The MANSC domain of human Kunitz-type protease inhibitor 1 posed a problem of mixed chemistry. Its strands presented a patch of leucine and phenylalanine side chains, bordered by hydroxyls, amides and charges. An antibody Fv had to cover the greasy patch without leaving those polar neighbours short of water or hydrogen-bond partners. All structures and binding effects here were predicted, and experiments might show something different.

Target sequence: GVPGFVLDTNASVSNGATFLESPTVRRGWDCVRACCTTQNCNLALVELQPDRGEDAIAACFLINCLYEQNFVCKFAPREGFINY

Starting Fv: VH: QVELVQSGAEVKKPGESLKISCKGSGYNLGFFHIGWVRQAPGKGLEWMGEIAFTRLKAEYSPSFQGQVTISADKSISTAYLQWSSLKASDTAMYYCARIWYFDRVIDYWGQGTLVTVSS VL: DIALTQPASVSGSPGQSITISCTGTSSDIGNYIIISWYQQHPGKAPKLMIYEDSKRSSGVSNRFSGSKSGNTASLTISGLQAEDEADYYCSSYIDSLKRHVFGGGTKLTVL

Here is the predicted structure of the unmutated complex.
Amino acid sequence: GVPGFVLDTNASVSNGATFLESPTVRRGWDCVRACCTTQNCNLALVELQPDRGEDAIAACFLINCLYEQNFVCKFAPREGFINY
Amino acid sequence: QVELVQSGAEVKKPGESLKISCKGSGYNLGFFHIGWVRQAPGKGLEWMGEIAFTRLKAEYSPSFQGQVTISADKSISTAYLQWSSLKASDTAMYYCARIWYFDRVIDYWGQGTLVTVSS
Amino acid sequence: DIALTQPASVSGSPGQSITISCTGTSSDIGNYIIISWYQQHPGKAPKLMIYEDSKRSSGVSNRFSGSKSGNTASLTISGLQAEDEADYYCSSYIDSLKRHVFGGGTKLTVL
């Protein structure tokens, strides 16, 4: 995973990104697995809980970053997130 | 089409309770917070607090902590702002607003709910 | 604590450019605070115009531009039109404090 970045919401959506789902899962790996089983998912964005890291996460976001076969998501620096 | 639809105007007396609502549609609620903003007559905008649908956890402005309750029902995409005992100084327009989860930008506003508290 | 200070009012004539300032109480505003700008017509809900200091929201005219230098953010409206007459608010989310802050608002009058 790539830590320290978060999605730039408006830039990504304006370029064609799609928000798919925000499932309730307990671990970062479970978020990645959810992405693998979700049609068109190619980014799993994980929000970490303080002091827990990937062992217990605060949120999971599934995103389609491909538009017309191009990766269109944009990112901004922010601690507490990991991109898969 | 993104919409935030608020409950209708309220006329209340001091001491009464009130719960107003904000229903969101046309977007994935898990990617956003819903915030509440007060605007007293002729005055500016004041952020009261916000709630994340992913964990149903509210955050409050220090000025409003303990004064109101912000809650949500994820199953019907609705956030609430609630008073246990209204005061005349609570007379204001109350907006709900959609807040980007990541960037914390307020990008869409409900139509407002006018609350009038008078004896 | 962070407060955002705006002039109470500004005015301009049609066709002119005007600038509305938003100044923080902290010398760190340029390094830590990211500014959004909102337009509110009388009786209407606010509308997002500029986010991340200078990015226009979707559907917002390129007559509106935002900038930030030092402790001051600015909203500039070029080619002023009658419909630009409204209240304008700057705002920021302060991550370390977990709260949003609005400026006091600026009333723009088009003469």

Numbering ran sequentially along each chain and followed no antibody scheme. In the starting model, heavy-chain Phe31, Tyr101 and Phe102 gathered around target Phe61, while the light chain met target Asp8, Asn10 and Arg78. Each step mutated the parent sequence, meaning the best design up to that point.

## Step 1: light-chain N31R + I34T

Neither Asn31 nor Ile34, both in CDR-L1, had a steady contact with the target. Predicted affinity rose, and both mutations entered the parent sequence. The new side chains made no lasting contact either. Elsewhere, heavy-chain Asp103 gained a hydrogen bond to target Thr9, while heavy-chain Phe32 left target Phe19 and light-chain Lys55 lost its salt bridge to target Asp8. These changes did not clearly explain the gain.

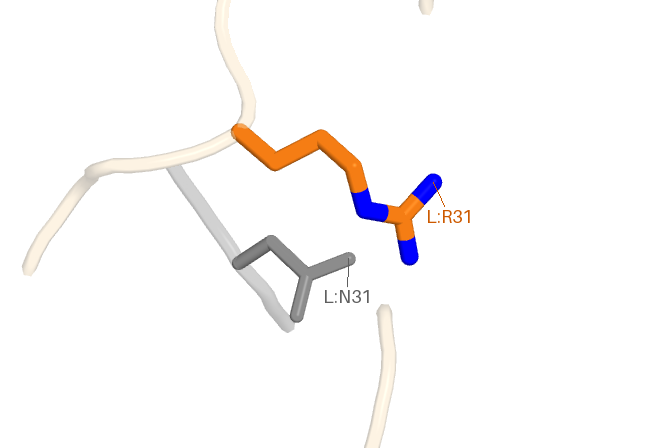
Light-chain N31R, with the old binder laid onto the new pose, the old side chain gray and the new one orange; target residues, blue in close-ups, were too distant to draw. Throughout, dashed lines are the polar contacts of just the one model drawn; the text counts only contacts that most of the models share.

## Step 2: heavy-chain F32V + F102I

Phe32 in CDR-H1 no longer had a steady partner, whereas Phe102 in CDR-H3 lay against target Val6, Leu7, Leu45, Phe61 and Phe81, with a backbone hydrogen bond to target Arg78. Predicted affinity fell sharply. No reliable pose emerged, possibly because two smaller side chains supplied too little hydrophobic surface in this setting.

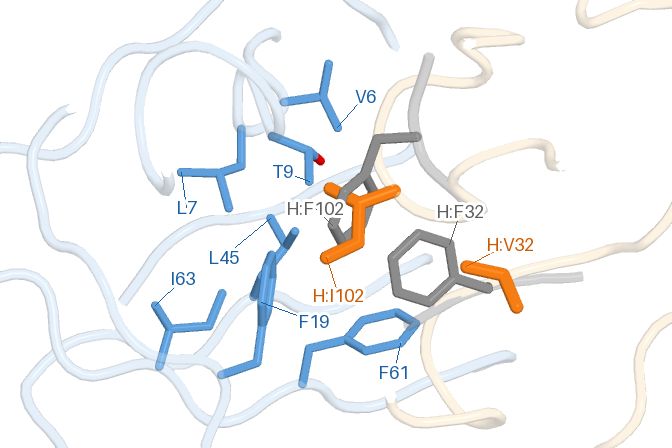
Heavy-chain F32V + F102I with target Leu7, Phe19, Leu45 and Phe61.

## Step 3: heavy-chain L56G + Y101R + F102I, light-chain I29V

Heavy-chain Tyr101 hydrogen-bonded to target Glu47 and rested against it and Phe61, beside the hydrophobic contacts of heavy-chain Phe102. Heavy-chain Leu56 and light-chain Ile29 lacked steady contacts. The combination lowered predicted affinity and was dropped. The binder could not be placed with confidence, and no single mutation could be blamed.

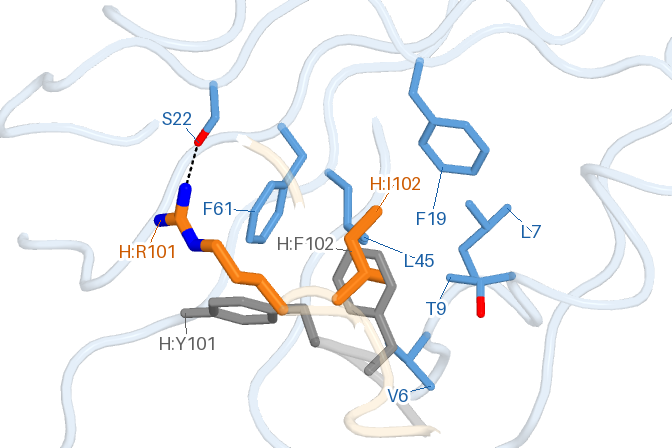
Heavy-chain Y101R + F102I with target Phe19, Ser22, Leu45 and Phe61.

## Step 4: heavy-chain R55Y + F102I

Arg55 in CDR-H2 formed a salt bridge with target Glu47 and touched target Ala58; Phe102 covered the hydrophobic patch. A large fall in predicted affinity followed, with no dependable pose. Removing a charge pair while shrinking a central side chain may have cost too much at once.

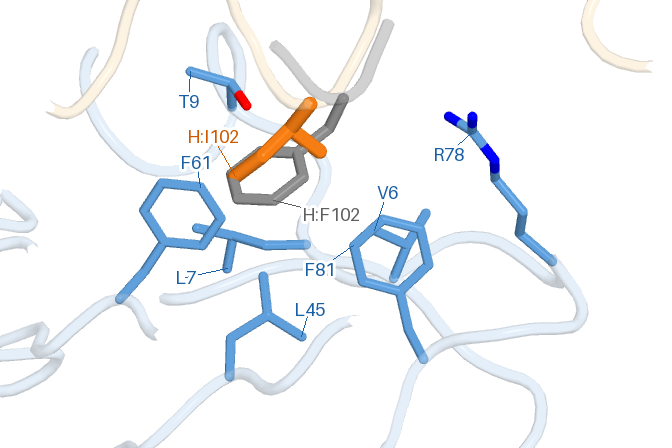
Heavy-chain F102I with target Val6, Leu45, Phe61, Arg78 and Phe81.

## Step 5: heavy-chain T54H + F102I

Thr54 in CDR-H2 only grazed target Ser22, Ala58, Ala59 and Phe61, while Phe102 sat firmly on the patch. Predicted affinity probably fell, so the parent sequence stayed. In a shifted pose, His54 just brushed target Ala58, and Ile102 reached target Thr9 and Phe19 in place of Val6 and Phe81. Heavy-chain Trp100 moved from target Asn10 to Val13 and Phe19, and light-chain Tyr51 lost its hydrogen bond to that asparagine. The new packing apparently did not repay the losses.

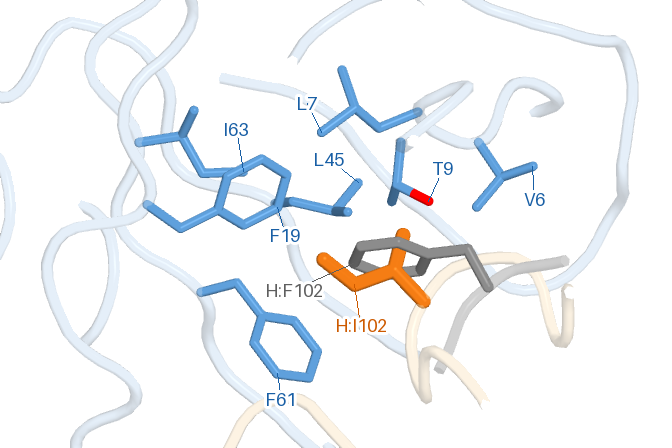
Heavy-chain F102I with target Leu7, Thr9, Phe19, Leu45 and Phe61.

## Step 6: heavy-chain F31W + F102E

Phe31 in CDR-H1 contacted target Phe19, Glu21, Phe61 and Ile63, and Phe102 covered the adjoining leucines. Predicted affinity fell steeply, and the model found no convincing arrangement. Burying a carboxylate among hydrocarbons was a likely penalty, although the bulkier tryptophan could also have interfered.

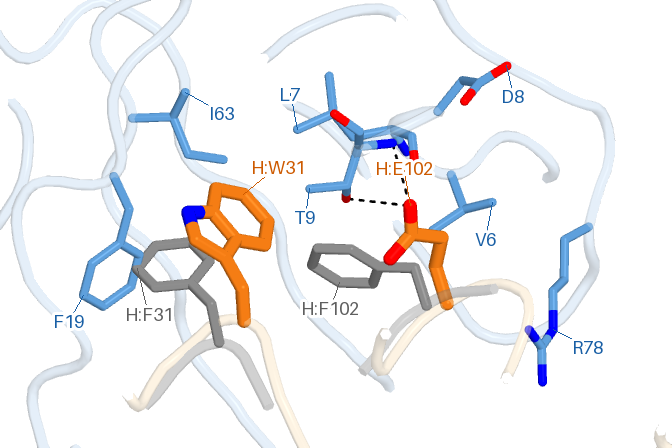
Heavy-chain F31W + F102E with target Leu7, Asp8, Phe19 and Ile63.

## Step 7: heavy-chain Y101H + F102V

Both CDR-H3 aromatics became smaller: Tyr101, which met target Glu47 and Phe61, and Phe102, which spanned the patch. The result was a large fall in predicted affinity. No pose was trustworthy, but histidine and valine plausibly lacked the reach of the residues they replaced.

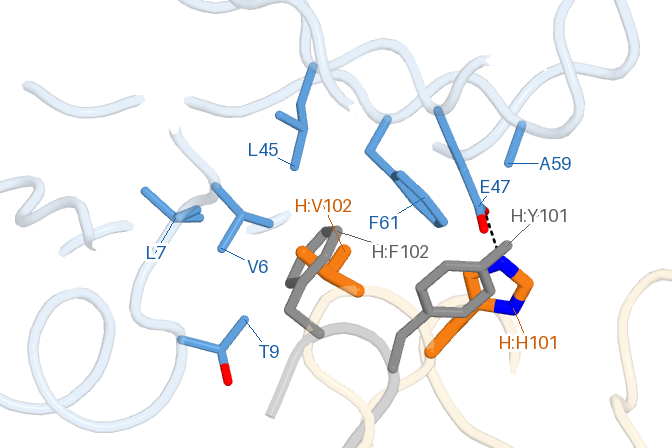
Heavy-chain Y101H + F102V with target Leu45, Glu47 and Phe61.

## Step 8: heavy-chain T54Q, light-chain Y32D + I94V + H100Q

Heavy-chain Thr54 skimmed the surface around target Ser22 and Ala59. Light-chain Tyr32 in CDR-L1 and Ile94 and His100 in CDR-L3 had no steady target partners. Predicted affinity probably fell, and the mutations were not kept. Heavy-chain Gln54 nevertheless hydrogen-bonded to target Ser22 and lay against Ala59, and light-chain Lys55 regained its salt bridge to target Asp8. The contacts did not account for a fall; the light-chain mutations may have disturbed the Fv's own loops.

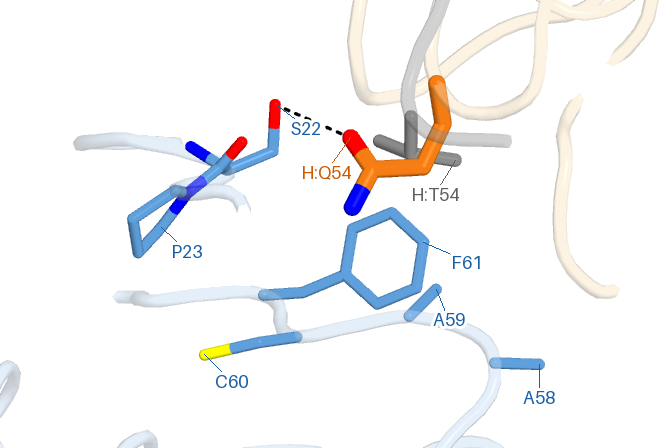
Heavy-chain T54Q with target Ser22, Ala58, Ala59 and Phe61.

## Step 9: heavy-chain F31K + T54Y

Phe31 lay across target Phe19, Glu21, Phe61 and Ile63, with Thr54 making glancing contact nearby. Predicted affinity fell far below that of the parent sequence, and the pose was unresolved. Lysine was probably a poor substitute for a ring on this largely nonpolar surface, though Tyr54 may have contributed.

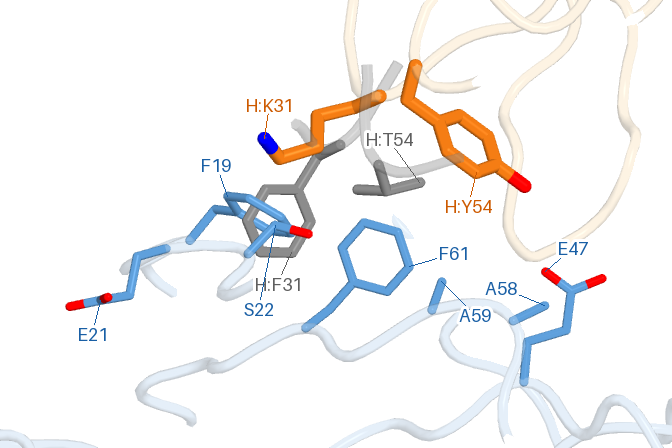
Heavy-chain F31K + T54Y with target Phe19, Glu21, Ser22 and Phe61.

## Step 10: heavy-chain G30A + T54H + L56G + F102I

Gly30 and Thr54 lightly touched target Ser22 and Phe61, Leu56 had no steady contact, and Phe102 occupied the patch. Together the mutations sharply reduced predicted affinity. Without a credible pose the cause remained open, but every variant pairing Ile102 with Tyr101 had so far fared poorly.

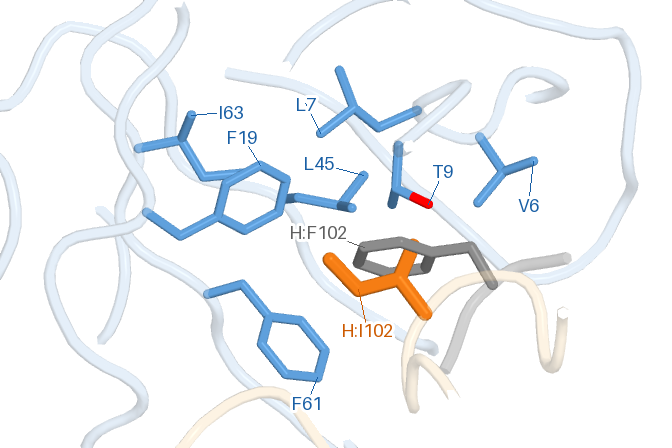
Heavy-chain F102I with target Val6, Leu7, Phe19 and Phe61.

## Step 11: heavy-chain A52D + Y101R + F102I, light-chain I29V

Heavy-chain Ala52 in CDR-H2 and light-chain Ile29 made no steady target contact. Heavy-chain Tyr101 still engaged target Glu47 and Phe61, with its neighbour Phe102 on the patch. Predicted affinity rose, and all four mutations were carried forward.

The pose shifted. Heavy-chain Arg101 hydrogen-bonded to target Ser22 and lay against Phe61, a role suited to its long side chain and polar tip. Heavy-chain Ile102 contacted target Leu7, Thr9, Phe19, Leu45 and Phe61, without the backbone bond to Arg78. Heavy-chain Phe31 exchanged target Ile63 for Leu20, and heavy-chain Trp100 exchanged target Asn10 for Val13 and Phe19. This design differed from step 3 only in carrying A52D instead of L56G, so CDR-H2 seemed to matter indirectly: Asp52 may have supported the arginine, or Gly56 may have loosened the loop.

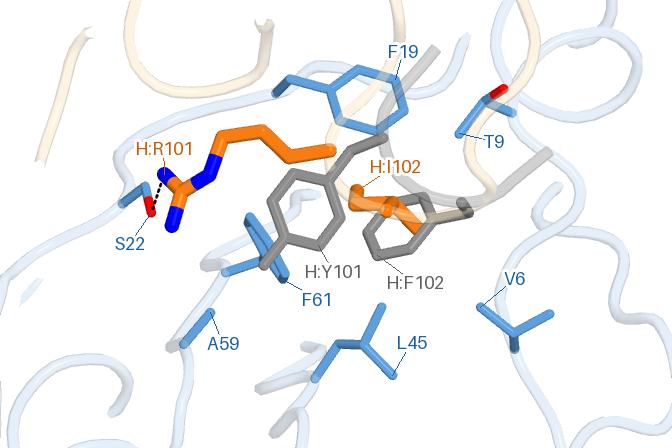
Heavy-chain Y101R + F102I with target Thr9, Phe19, Ser22, Leu45 and Phe61.

## Step 12: heavy-chain R101Y + I102F

This reversion replaced Arg101, on target Ser22 and Phe61, and Ile102, on the patch around target Phe19 and Leu45. Predicted affinity fell. The aromatics recovered their original contacts, but heavy-chain Trp100 lost target Val13 and Phe19, and heavy-chain Phe31 lost target Leu20. Arg101 and Ile102 therefore contributed as a pair, perhaps by allowing that neighbouring packing, and both were retained.

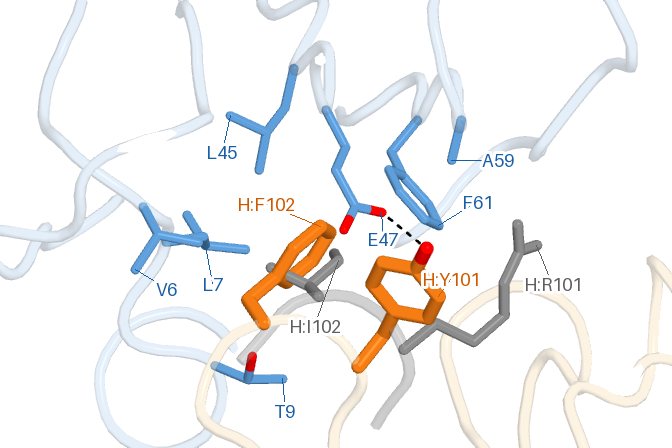
Heavy-chain R101Y + I102F with target Val6, Leu45, Glu47 and Phe61.

## Step 13: heavy-chain R101Y + V105I

Arg101 bridged target Ser22 and Phe61, while Val105 in CDR-H3 scarcely reached target Thr9. Predicted affinity fell heavily, leaving no well-defined complex. Tyr101 again stood beside Ile102, which suggested a mismatch between them, although V105I was not tested separately.

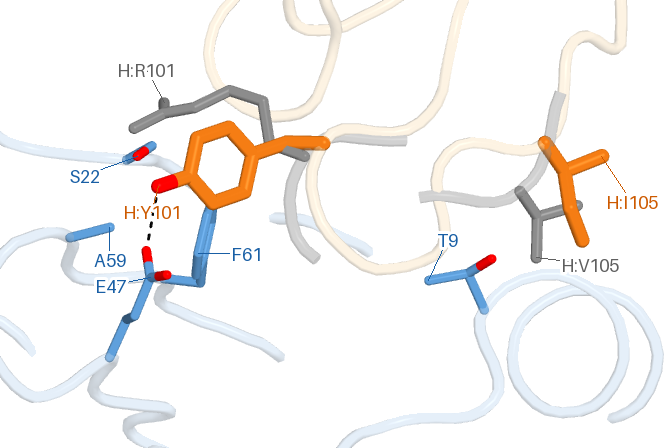
Heavy-chain R101Y + V105I with target Thr9, Ser22, Glu47 and Phe61.

## Step 14: heavy-chain T54R + R101Y

Thr54 now brushed target Thr24, and Arg101 held its contacts with target Ser22 and Phe61. There was a steep fall in predicted affinity. The binder's placement was uncertain; the pairing of Tyr101 with Ile102 remained a suspect, as did a new positive charge next to heavy-chain Arg55.

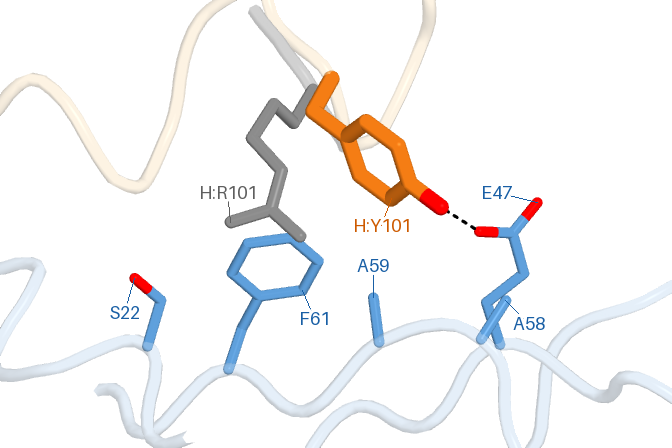
Heavy-chain R101Y with target Ser22, Glu47, Ala59 and Phe61.

## Step 15: heavy-chain T54H + I106T

Thr54 had only its faint contact with target Thr24, and Ile106 in CDR-H3 had no steady one. Predicted affinity rose, making this the parent sequence. His54 hydrogen-bonded to target Thr24 and the backbone of target Ser22, while Thr106 found no lasting partner. Light-chain Ser58 gained a hydrogen bond to target Ser14, and heavy-chain Arg104 lost a salt bridge to target Glu47.

The imidazole's bonds offered the most direct explanation, though I106T could have shared the credit. T54H had brought no overall gain in steps 5 and 10, so its value probably depended on the pose adopted in step 11.

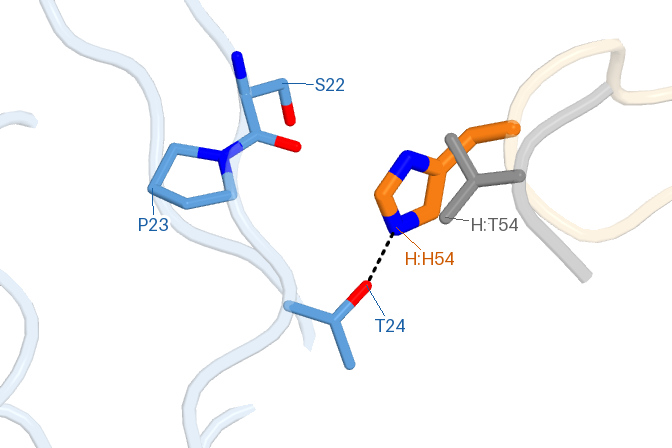
Heavy-chain T54H with target Ser22, Pro23 and Thr24.

## Step 16: heavy-chain G30A + K57T

Gly30 in CDR-H1 grazed target Ser22, and Lys57 in CDR-H2 lacked a steady contact. Predicted affinity was essentially unchanged, and the parent sequence stood. Ala30 touched the serine just as lightly. Light-chain Ile33 gained contact with target Arg78 while heavy-chain His54 lost its bond to the target Ser22 backbone, changes that may have cancelled.

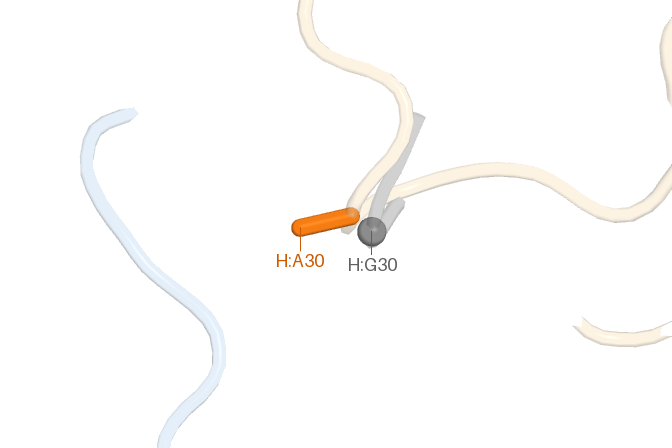
Heavy-chain G30A, with no target residue near enough to draw.

## Step 17: heavy-chain H54R + R101Y

His54 and Arg101 both hydrogen-bonded to target Ser22, and also met target Thr24 and Phe61, respectively. Replacing them sent predicted affinity sharply down. No reliable pose was available, but removing both partners of the serine and restoring Tyr101 beside Ile102 were plausible causes.

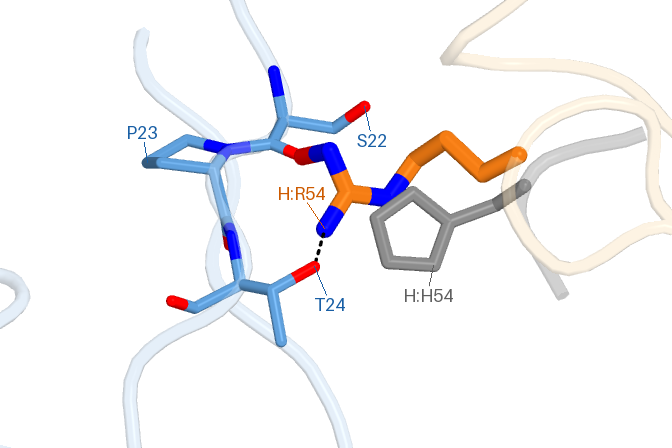
Heavy-chain H54R with target Ser22, Pro23 and Thr24.

## Step 18: heavy-chain N28M + F31L + W100N + D103R

Asn28 hydrogen-bonded to the backbone of target Leu20, and Phe31 covered target Phe19, Leu20, Glu21 and Phe61. Trp100 rested on target Thr9, Val13 and Phe19, while Asp103 bonded to the side chain and backbone of target Thr9, close to the like-charged target Asp8. Predicted affinity fell by a wide margin, with no settled pose. Any relief of charge repulsion was probably outweighed by removing aromatic surface and hydrogen-bond partners.

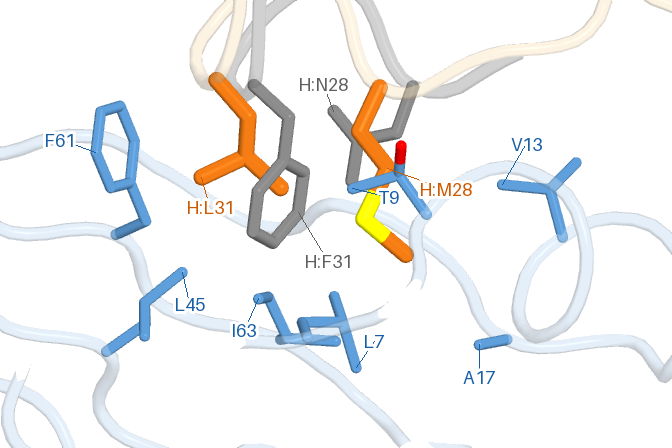
Heavy-chain N28M + F31L, with the old binder laid onto the new pose, and target Leu7, Val13, Phe61 and Ile63.

## Step 19: heavy-chain H54Y + R101Y + V105I, light-chain I94V

Heavy-chain His54 bonded to target Ser22 and Thr24, heavy-chain Arg101 met target Ser22 and Phe61, and heavy-chain Val105 skimmed target Thr9. Light-chain Ile94 had no steady contact. Predicted affinity fell greatly.

On the heavy chain, Tyr54 only brushed target Glu21, Ser22 and Thr24, Tyr101 bonded to target Glu47, and Ile102 picked up target Val6, Arg78 and Phe81. Heavy-chain Phe31 lost target Leu20 and Glu21, and heavy-chain Trp100 lost target Val13. Tyrosine seemed to draw CDR-H3 toward its original seat, which isoleucine may have filled less well than phenylalanine.

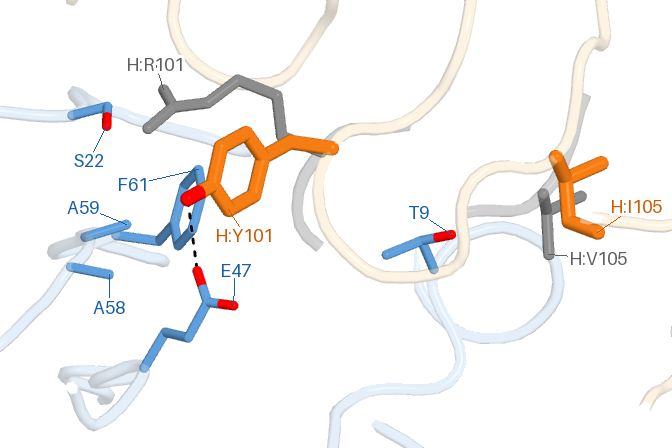
Heavy-chain R101Y + V105I with target Thr9, Glu47, Ala59 and Phe61.

## What the predictions favored

The best design came from step 15 and carried heavy-chain A52D + T54H + Y101R + F102I + I106T and light-chain I29V + N31R + I34T. Its predicted affinity was far above the start, and its interface was modelled with moderate confidence.

Final Fv: VH: QVELVQSGAEVKKPGESLKISCKGSGYNLGFFHIGWVRQAPGKGLEWMGEIDFHRLKAEYSPSFQGQVTISADKSISTAYLQWSSLKASDTAMYYCARIWRIDRVTDYWGQGTLVTVSS VL: DIALTQPASVSGSPGQSITISCTGTSSDVGRYITISWYQQHPGKAPKLMIYEDSKRSSGVSNRFSGSKSGNTASLTISGLQAEDEADYYCSSYIDSLKRHVFGGGTKLTVL

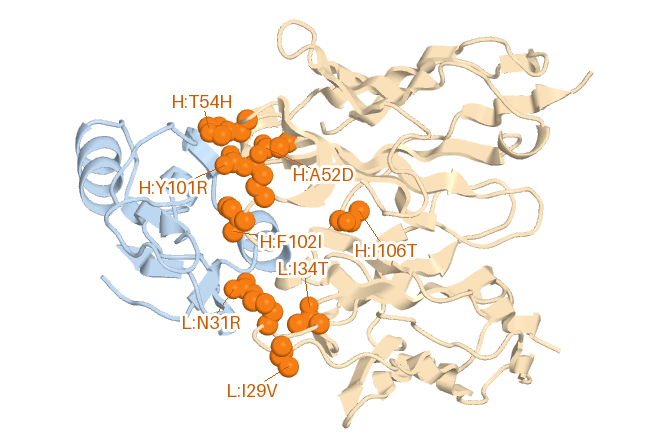
The whole final complex, with the target pale blue, the binder pale orange and side chains that differed from the start as orange spheres.

The predictions favored a hydrophobic centre over target Leu7, Phe19, Leu45 and Phe61, supplied by heavy-chain Ile102 and the rings of Phe31 and Trp100, although those rings were only replaced alongside other residues. Heavy-chain positions 101 and 102 were best chosen together: arginine with isoleucine beat tyrosine with phenylalanine in a background containing Asp52 and Leu56.

Around that centre, the preferred design matched polar groups. Heavy-chain His54 and Arg101 engaged the target loop from Ser22 to Thr24, heavy-chain Asn28 met the target Leu20 backbone, and heavy-chain Asp103 met target Thr9. Light-chain Tyr51, Ser57 and Ser58 hydrogen-bonded along the target stretch from Asp8 to Ser14, while light-chain Glu52 and Lys55 formed salt bridges with target Arg78 and Asp8, respectively.

The predictions disfavored heavy-chain Tyr101 beside Ile102, along with variants carrying heavy-chain Lys31, Glu102 or Val102, or arginine or tyrosine at position 54, though none of these substitutions was tested alone. Extra contacts did not by themselves raise predicted affinity; the favored design combined a fitted nonpolar centre with hydrogen-bond partners around its rim.